# Nanobody design against an avidin family protein from Nitrosospira

Target, an avidin family protein from an unclassified Nitrosospira (possibly one domain of it): MIVFCSAGVSASSIDPPMLGNAKRISGKWVGHYECFDGKTGVTLMLTGHKNGKVEGSFSFYPMSSSADMATGRFALVGFYYYDGSMILDSGAWIEKPEGHETISLRGKVNPEFDTFTGTVPECFNAEFSLEKMQRLHYDKTLD

Starting binder, a 113-residue nanobody: EVQLVESGGGVVQPGGSLRLSCVASRIIGEYQVMAWYRQTPGNQRDWLATIISKTFIFYADSVKGRFTVSRDNAKNTVYLQMNSLRPEDTALYYCRDEENGYWGQGTLVTVSS

Predicted starting complex, target first:
């Protein structure tokens, strides 16, 4: 049986996606996603590395009076790719609300490293939209 | 590690107003996500409002139009202005750092004649 690759693209011409330098991913990303009727607020605290590894935390909290007004936090691990793709998967819970499961994020970071948009597979591919915040003022007074 | 301290609770008549303060032990960045919750005995904590920035604020339907959240970053403080208070607003009020999961100790608000 002869199998044809579609549209001139072959598996051999698509090397494993090259990891990109994720250093500029590092920082705070804020936005939301909307599974059903209500917006859920999201803050990512990310550390990106030259080898493309990304790690950090996912915090979620209410933004509307939806029935699911839980707040929680879990670890993130993932990779940033040279084409701007980023995949972030959940790790361990840090603060788990009753009856909740973690989610993952699959999307694209723009060339300016100030937006990250994509889909949440665990939530029927609901769209998420995050913006990178200005540099945080951590412990400015060291008190 | 961040400590949050709420204050401004007290006893007030229905229709009255109170302003709660939440002072953080560290500088609250311009985009530090903070929130207000309340809890009555025997019930879980109810979300009231989330503040992301001075202009990016979300409220629960039960308090829209009556409660206003604001922040003063120079004072490391988030405020909850409560107007047109009702007996149903009687509760222990908490602020929370939504990014790091820290809670304050709470401040009691009692609305009764």

Residues are numbered sequentially along each chain, without an antibody numbering scheme. All structures and binding outcomes here were computed, and none came from an assay.

The starting site combined strand residues of the target, including K28, V30, T43 and Y61, with a loop running through M63 and S65. Binder V33, W47, T50, I52 and F58 covered the largely hydrophobic surface of target V30, Y61, P62 and M63. The nanobody's CDR3 supplied charge, pairing E99 with target K28 and R96 with target E95. Each mutant was made from, and compared with, the best design up to that point, called the working design.

Mutant 1. Y31F in CDR1 with F58L in CDR2 was predicted to be harmful. Binder F31, lacking the tyrosine hydroxyl, kept the backbone hydrogen bond to target K28 and added Q134 to its contact with M133. The smaller L58 still met target M63, but the nanobody moved and its T50 lost target Y61 and P62. That loss may have outweighed the gains.

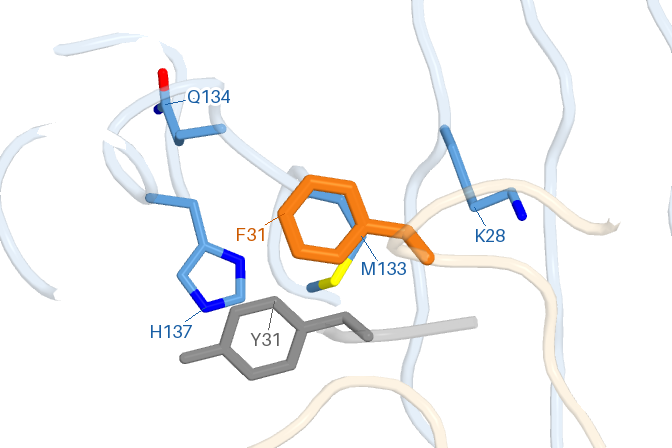
Y31F is shown with target K28, M133 and Q134, with the old side chain gray, the new one orange and target residues blue. These views use one predicted model apiece and draw its polar contacts as dashes; some don't hold up in repeat predictions, and the text doesn't count them.

Mutant 2. V33L in CDR1 and E99P in CDR3 were strongly disfavored by the calculation, which found no reliable placement for the nanobody. Binder V33 had rested against target Y61, while E99 had made a salt bridge to K28 and backbone hydrogen bonds to S59 and R73. Proline has neither a charge nor a backbone NH, and leucine needs more room, so either could have been responsible.

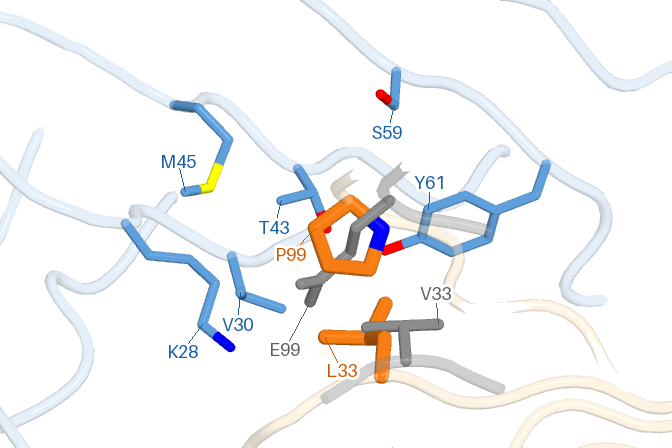
V33L and E99P are shown with target K28, T43, S59 and Y61.

Mutant 3. Y31F, now paired with G101R in CDR3, came out behind in the prediction. Binder F31 again reached target Q134. Where glycine had only grazed the target, R101 hydrogen-bonded to T71 and formed a salt bridge with E95. However, the binder shifted, its T50 left target Y61 and P62 for M63, and its D61 lost a hydrogen bond to target S65. The new polar contacts apparently did not compensate.

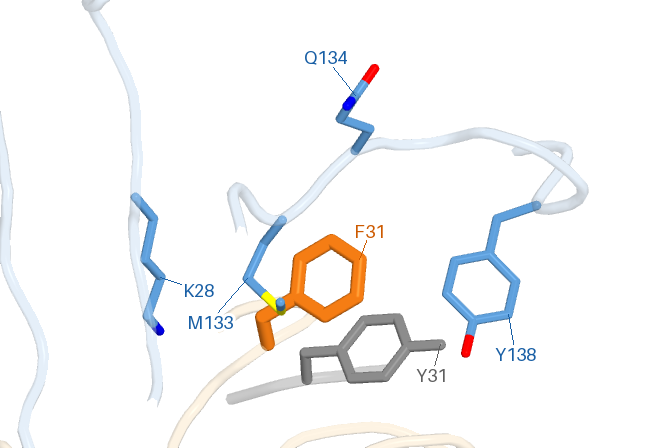
Y31F is shown with target K28, M133, Q134 and Y138.

Mutant 4. With I27H in CDR1 and I52L in CDR2, the nanobody was less likely to bind, by the model. Binder position 27 made no lasting contact in either form. I52 had spanned target V30 and M63, whereas L52 reached only M63 and the binding orientation changed. The two side chains are the same size, which suggests that shape matters for reaching V30.

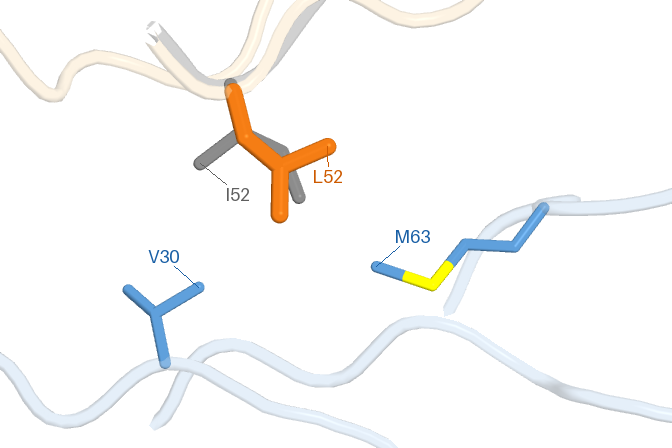
I52L is shown with target V30 and M63.

Mutant 5. I27P and E30D, both in CDR1, were predicted to be harmless but brought no gain. Binder position 27 stayed clear of the target, and D30 touched target L136, where the longer glutamate had held no regular contact. This stretch of the loop seemed tolerant. The starting sequence remained the working design.

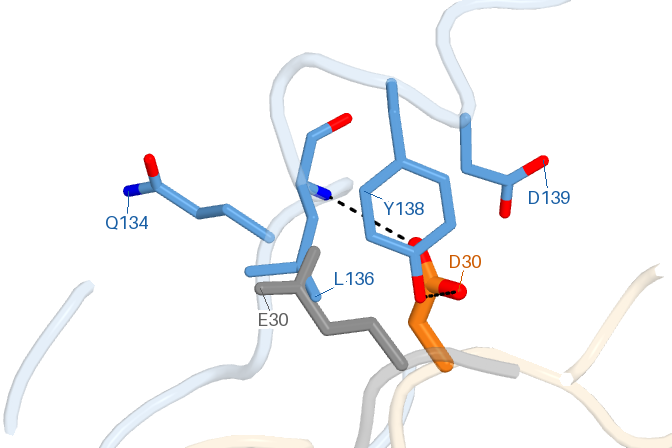
E30D is shown with target Q134, L136, Y138 and D139.

Mutant 6. R26G in CDR1 with N100R in CDR3 was favored by the calculation and became the working design. Binder position 26 lay off the interface before and after. N100 had only brushed target R73, while R100 hydrogen-bonded to it through the backbone. Since that bond did not use the arginine side chain, any benefit may have come from loop conformation, which the flexible glycine could also have affected.

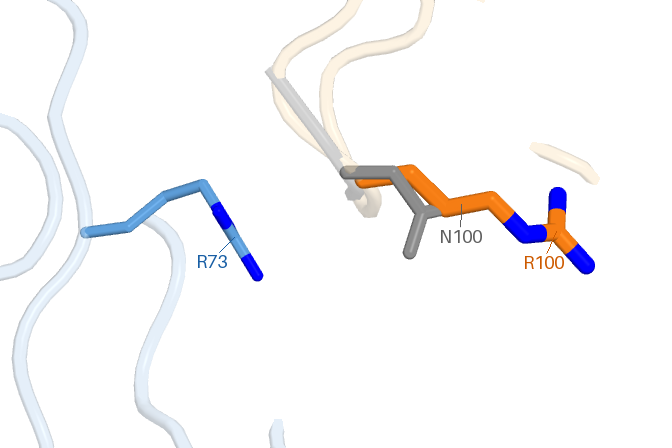
N100R is shown with target R73.

Mutant 7. Y31R in CDR1 and E98Q in CDR3 came out behind in the prediction. Binder R31 preserved the backbone bond to target K28 and lay against M133. Q98 stayed on target Y61 but lost the glutamate's hydrogen bond to T71, and the nanobody was repositioned. Removing the acidic group was a plausible cause, though the pair did not isolate it.

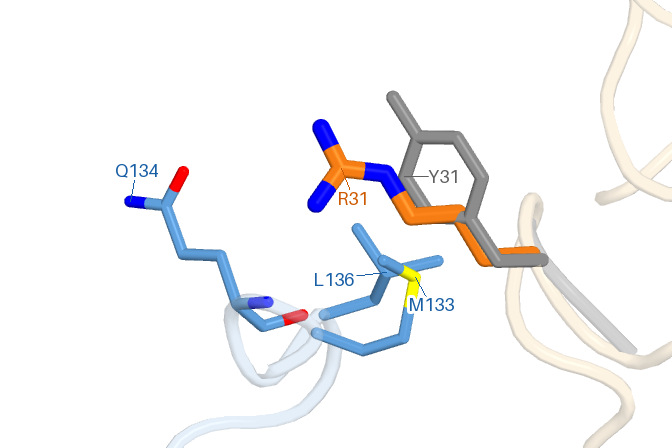
Y31R is shown with target M133, Q134 and L136.

Mutant 8. The CDR2 mutations T50N and F58Y left the nanobody much less likely to bind, by the model. Binder T50 had sat against target Y61 and hydrogen-bonded to the backbone of P62, whereas N50 only skimmed them. Y58 kept its contact with target M63. As the binder moved, CDR3 lost hydrogen bonds to target T71 and R73. Both mutations added polarity, which may suit this hydrophobic patch poorly.

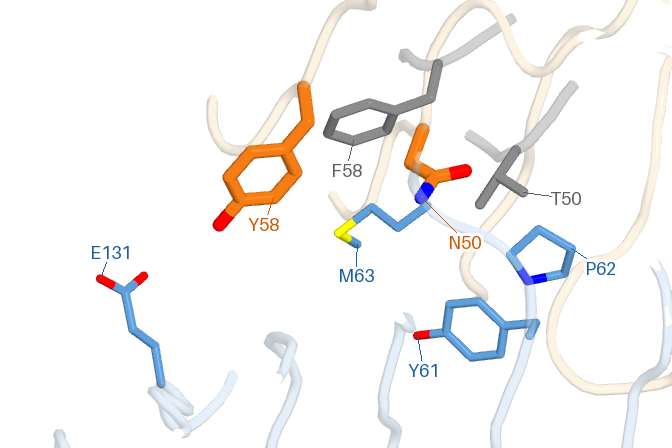
T50N and F58Y are shown with target Y61, P62, M63 and E131.

Mutant 9. F58I in CDR2 with R96I in CDR3 was predicted to be very harmful, and no dependable complex emerged. The binder gave up the aromatic ring that had covered target M63, along with the arginine that had hydrogen-bonded to T71 and paired with E95. Isoleucine can supply neither polar interaction, but the blame could not be divided between the positions.

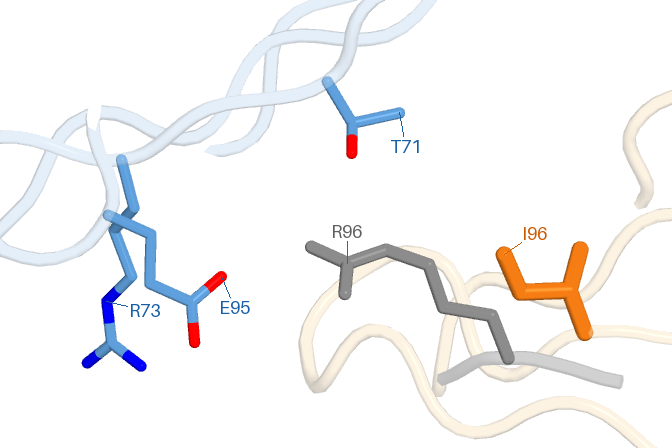
R96I is shown with target T71, R73 and E95.

Mutant 10. E99Y and R100Y, neighbors in CDR3, fell far behind in the prediction, leaving the binding mode unresolved. Binder E99 had paired with target K28 and hydrogen-bonded to T43, and R100 had made its backbone bond to R73. Tyrosine is bulky and cannot form the salt bridge. Together with mutant 2, this pointed to a need for an acid opposite target K28.

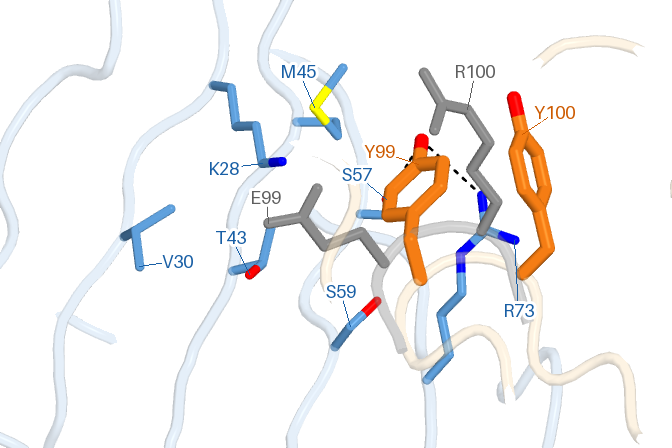
E99Y and R100Y are shown with target K28, T43, S59 and R73.

Mutant 11. The calculation strongly disfavored V33P in CDR1 combined with E98Q in CDR3. Both new residues still touched target Y61, and binder Q32 gained a hydrogen bond to target K28. But Q98 again lacked the bond to target T71, and binder E99 and R100 lost their backbone bonds to target R73. The mutations may have disturbed how CDR3 sat on the target.

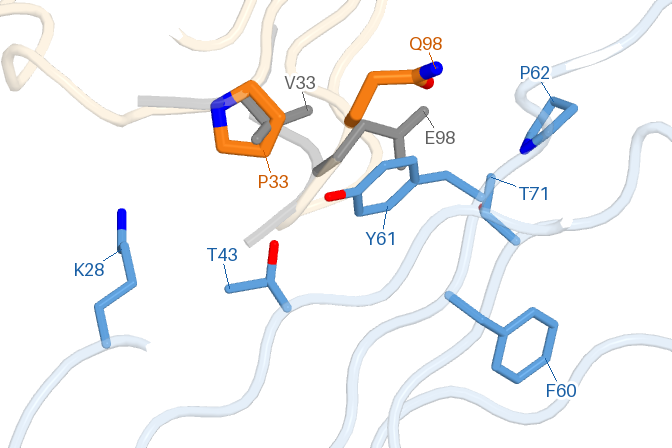
V33P and E98Q are shown with target K28, T43, Y61 and T71.

Mutant 12. Y31R in CDR1, this time with F56L in CDR2, was predicted to be helpful, and both were carried forward. Binder R31 made the same backbone bond to target K28 as tyrosine had, and position 56 had no persistent contact either way. The contacts did not explain the gain. The result did suggest that E98Q had been the liability in mutant 7.

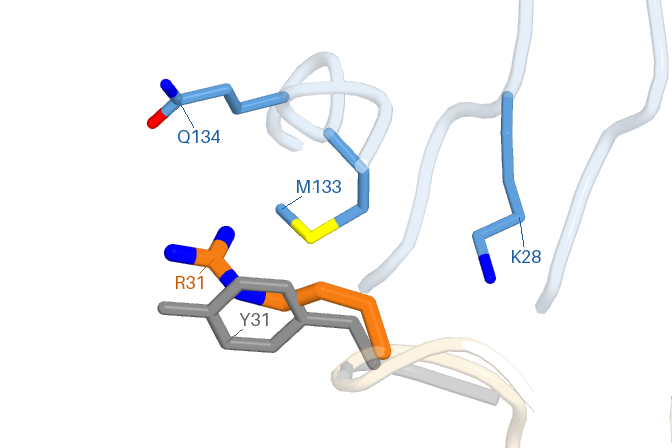
Y31R is shown with target K28, M133 and Q134.

Mutant 13. E30V in CDR1 and T50W in CDR2 made binding far less likely, by the model, and the nanobody had no credible docking position. Binder E30 had been touching target L136, and T50 had held its place against Y61 and the P62 backbone. Tryptophan was probably too large for a spot filled by threonine, although the lost charge at position 30 may have contributed.

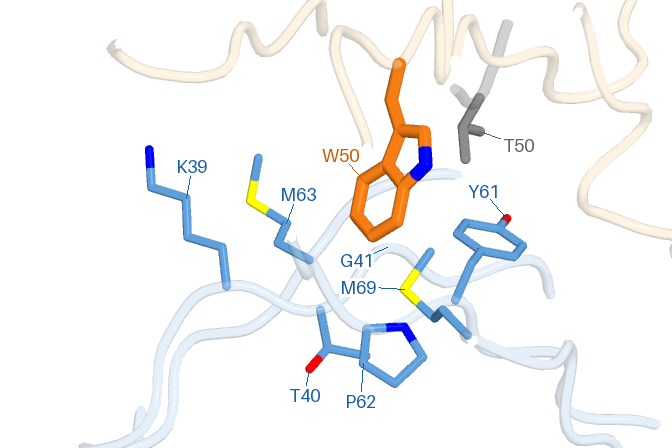
T50W is shown with target Y61, P62, M63 and M69.

Mutant 14. I52M and I57K, both in CDR2, came out ahead in the prediction and entered the working design. Binder I52 had by now only marginal contact with target V30 and M63, whereas the longer, flexible M52 settled against V30, G31 and Y61. Binder position 57 went from no contact to grazing target D143. The nanobody shifted, costing W47 and T50 some packing, while its R31 gained a salt bridge to target D143 and a hydrogen bond to the Q134 backbone. Better hydrophobic fit and a grip on the target's tail may both have helped.

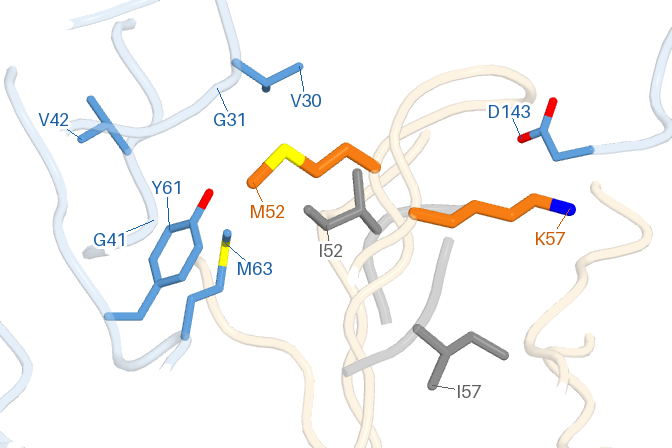
I52M and I57K are shown with target V30, G31, Y61, M63 and D143.

Mutant 15. R31K in CDR1 with L56T in CDR2 was heavily disfavored by the calculation. Binder K31 kept target K28 and M133 but lost the arginine's contacts with Q134, L136 and D143. L56 had come to lie against target V30 and E131, and T56 reached neither. The binder regained some earlier contacts near target P62 and S65, while its I51 and K54 let go of target D143. Positive charge alone seemed insufficient at position 31, although the lost leucine may have mattered as much.

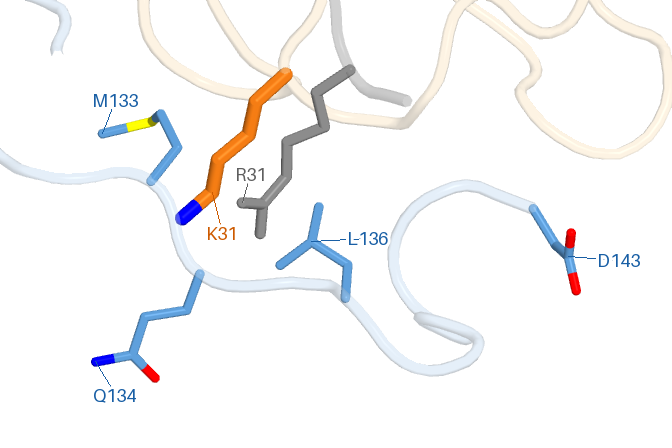
R31K is shown with target M133, Q134, L136 and D143.

Mutant 16. K54R in CDR2 and R100K in CDR3 were predicted to be neutral and were not kept. Either basic residue at binder position 54 rested against target D143, and position 100 no longer held a stable contact in either form. Both swaps preserved charge and left the contacts unchanged.

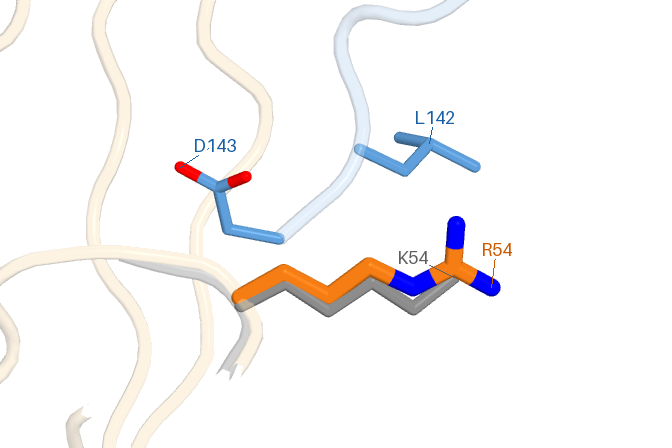
K54R is shown with target L142 and D143.

Mutant 17. S53T in CDR2 with E98I in CDR3 was predicted to be harmful. Binder S53 had been just within reach of target D143, while T53 lightly met V30, E131 and M133. Binder I98 touched target Y61 as glutamate had. The nanobody nevertheless moved, and its R31 lost target M133 and the salt bridge to D143, which may account for the decline.

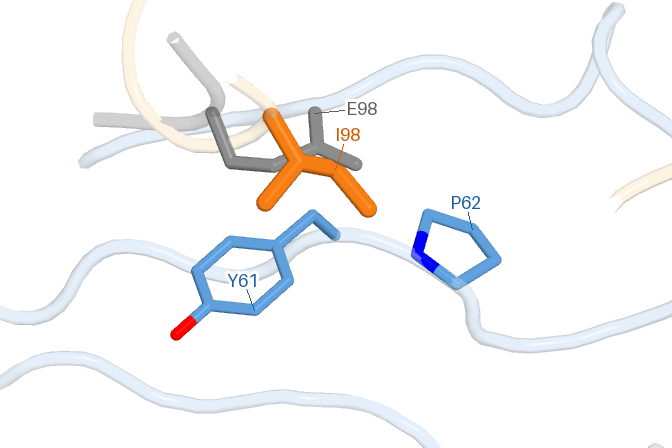
E98I is shown with target Y61 and P62.

The best design overall was mutant 14, carrying R26G, Y31R, I52M, F56L, I57K and N100R. It was predicted to bind far better than the starting nanobody, with a confidently modelled interface.

Final sequence: EVQLVESGGGVVQPGGSLRLSCVASGIIGERQVMAWYRQTPGNQRDWLATIMSKTLKFYADSVKGRFTVSRDNAKNTVYLQMNSLRPEDTALYYCRDEERGYWGQGTLVTVSS

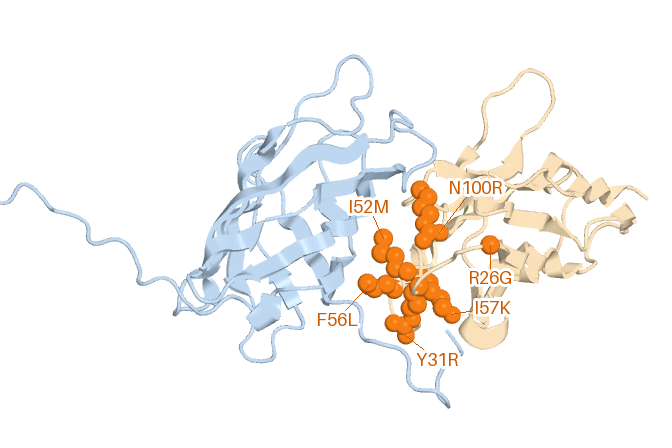
The final complex is shown with the target pale blue, the binder pale orange and the side chains that differ from the start as orange spheres.

Against this target, the predictions favor hydrophobic cover for V30, Y61 and M63, provided by a compact valine at binder position 33, methionine at 52, leucine at 56 and phenylalanine at 58, with framework W47 alongside. They also favor complementary charges: binder E99 against target K28, and binder R31 reaching the target's terminal D143. In the final model that tail was further held by the nanobody's E30, paired with target R135, and by framework R71 to A74 along target T141 to D143.

The predictions argue against proline or bulky residues at binder positions 33 and 99, and against replacing T50, F58 or E98, since every mutant that did so lost ground. Loss of R96, or of R31 once it engaged the tail, also accompanied large predicted declines. Conservative swaps at binder positions 30, 54 and 100 appeared tolerated. Because mutations always came in pairs, each of these preferences remains an inference.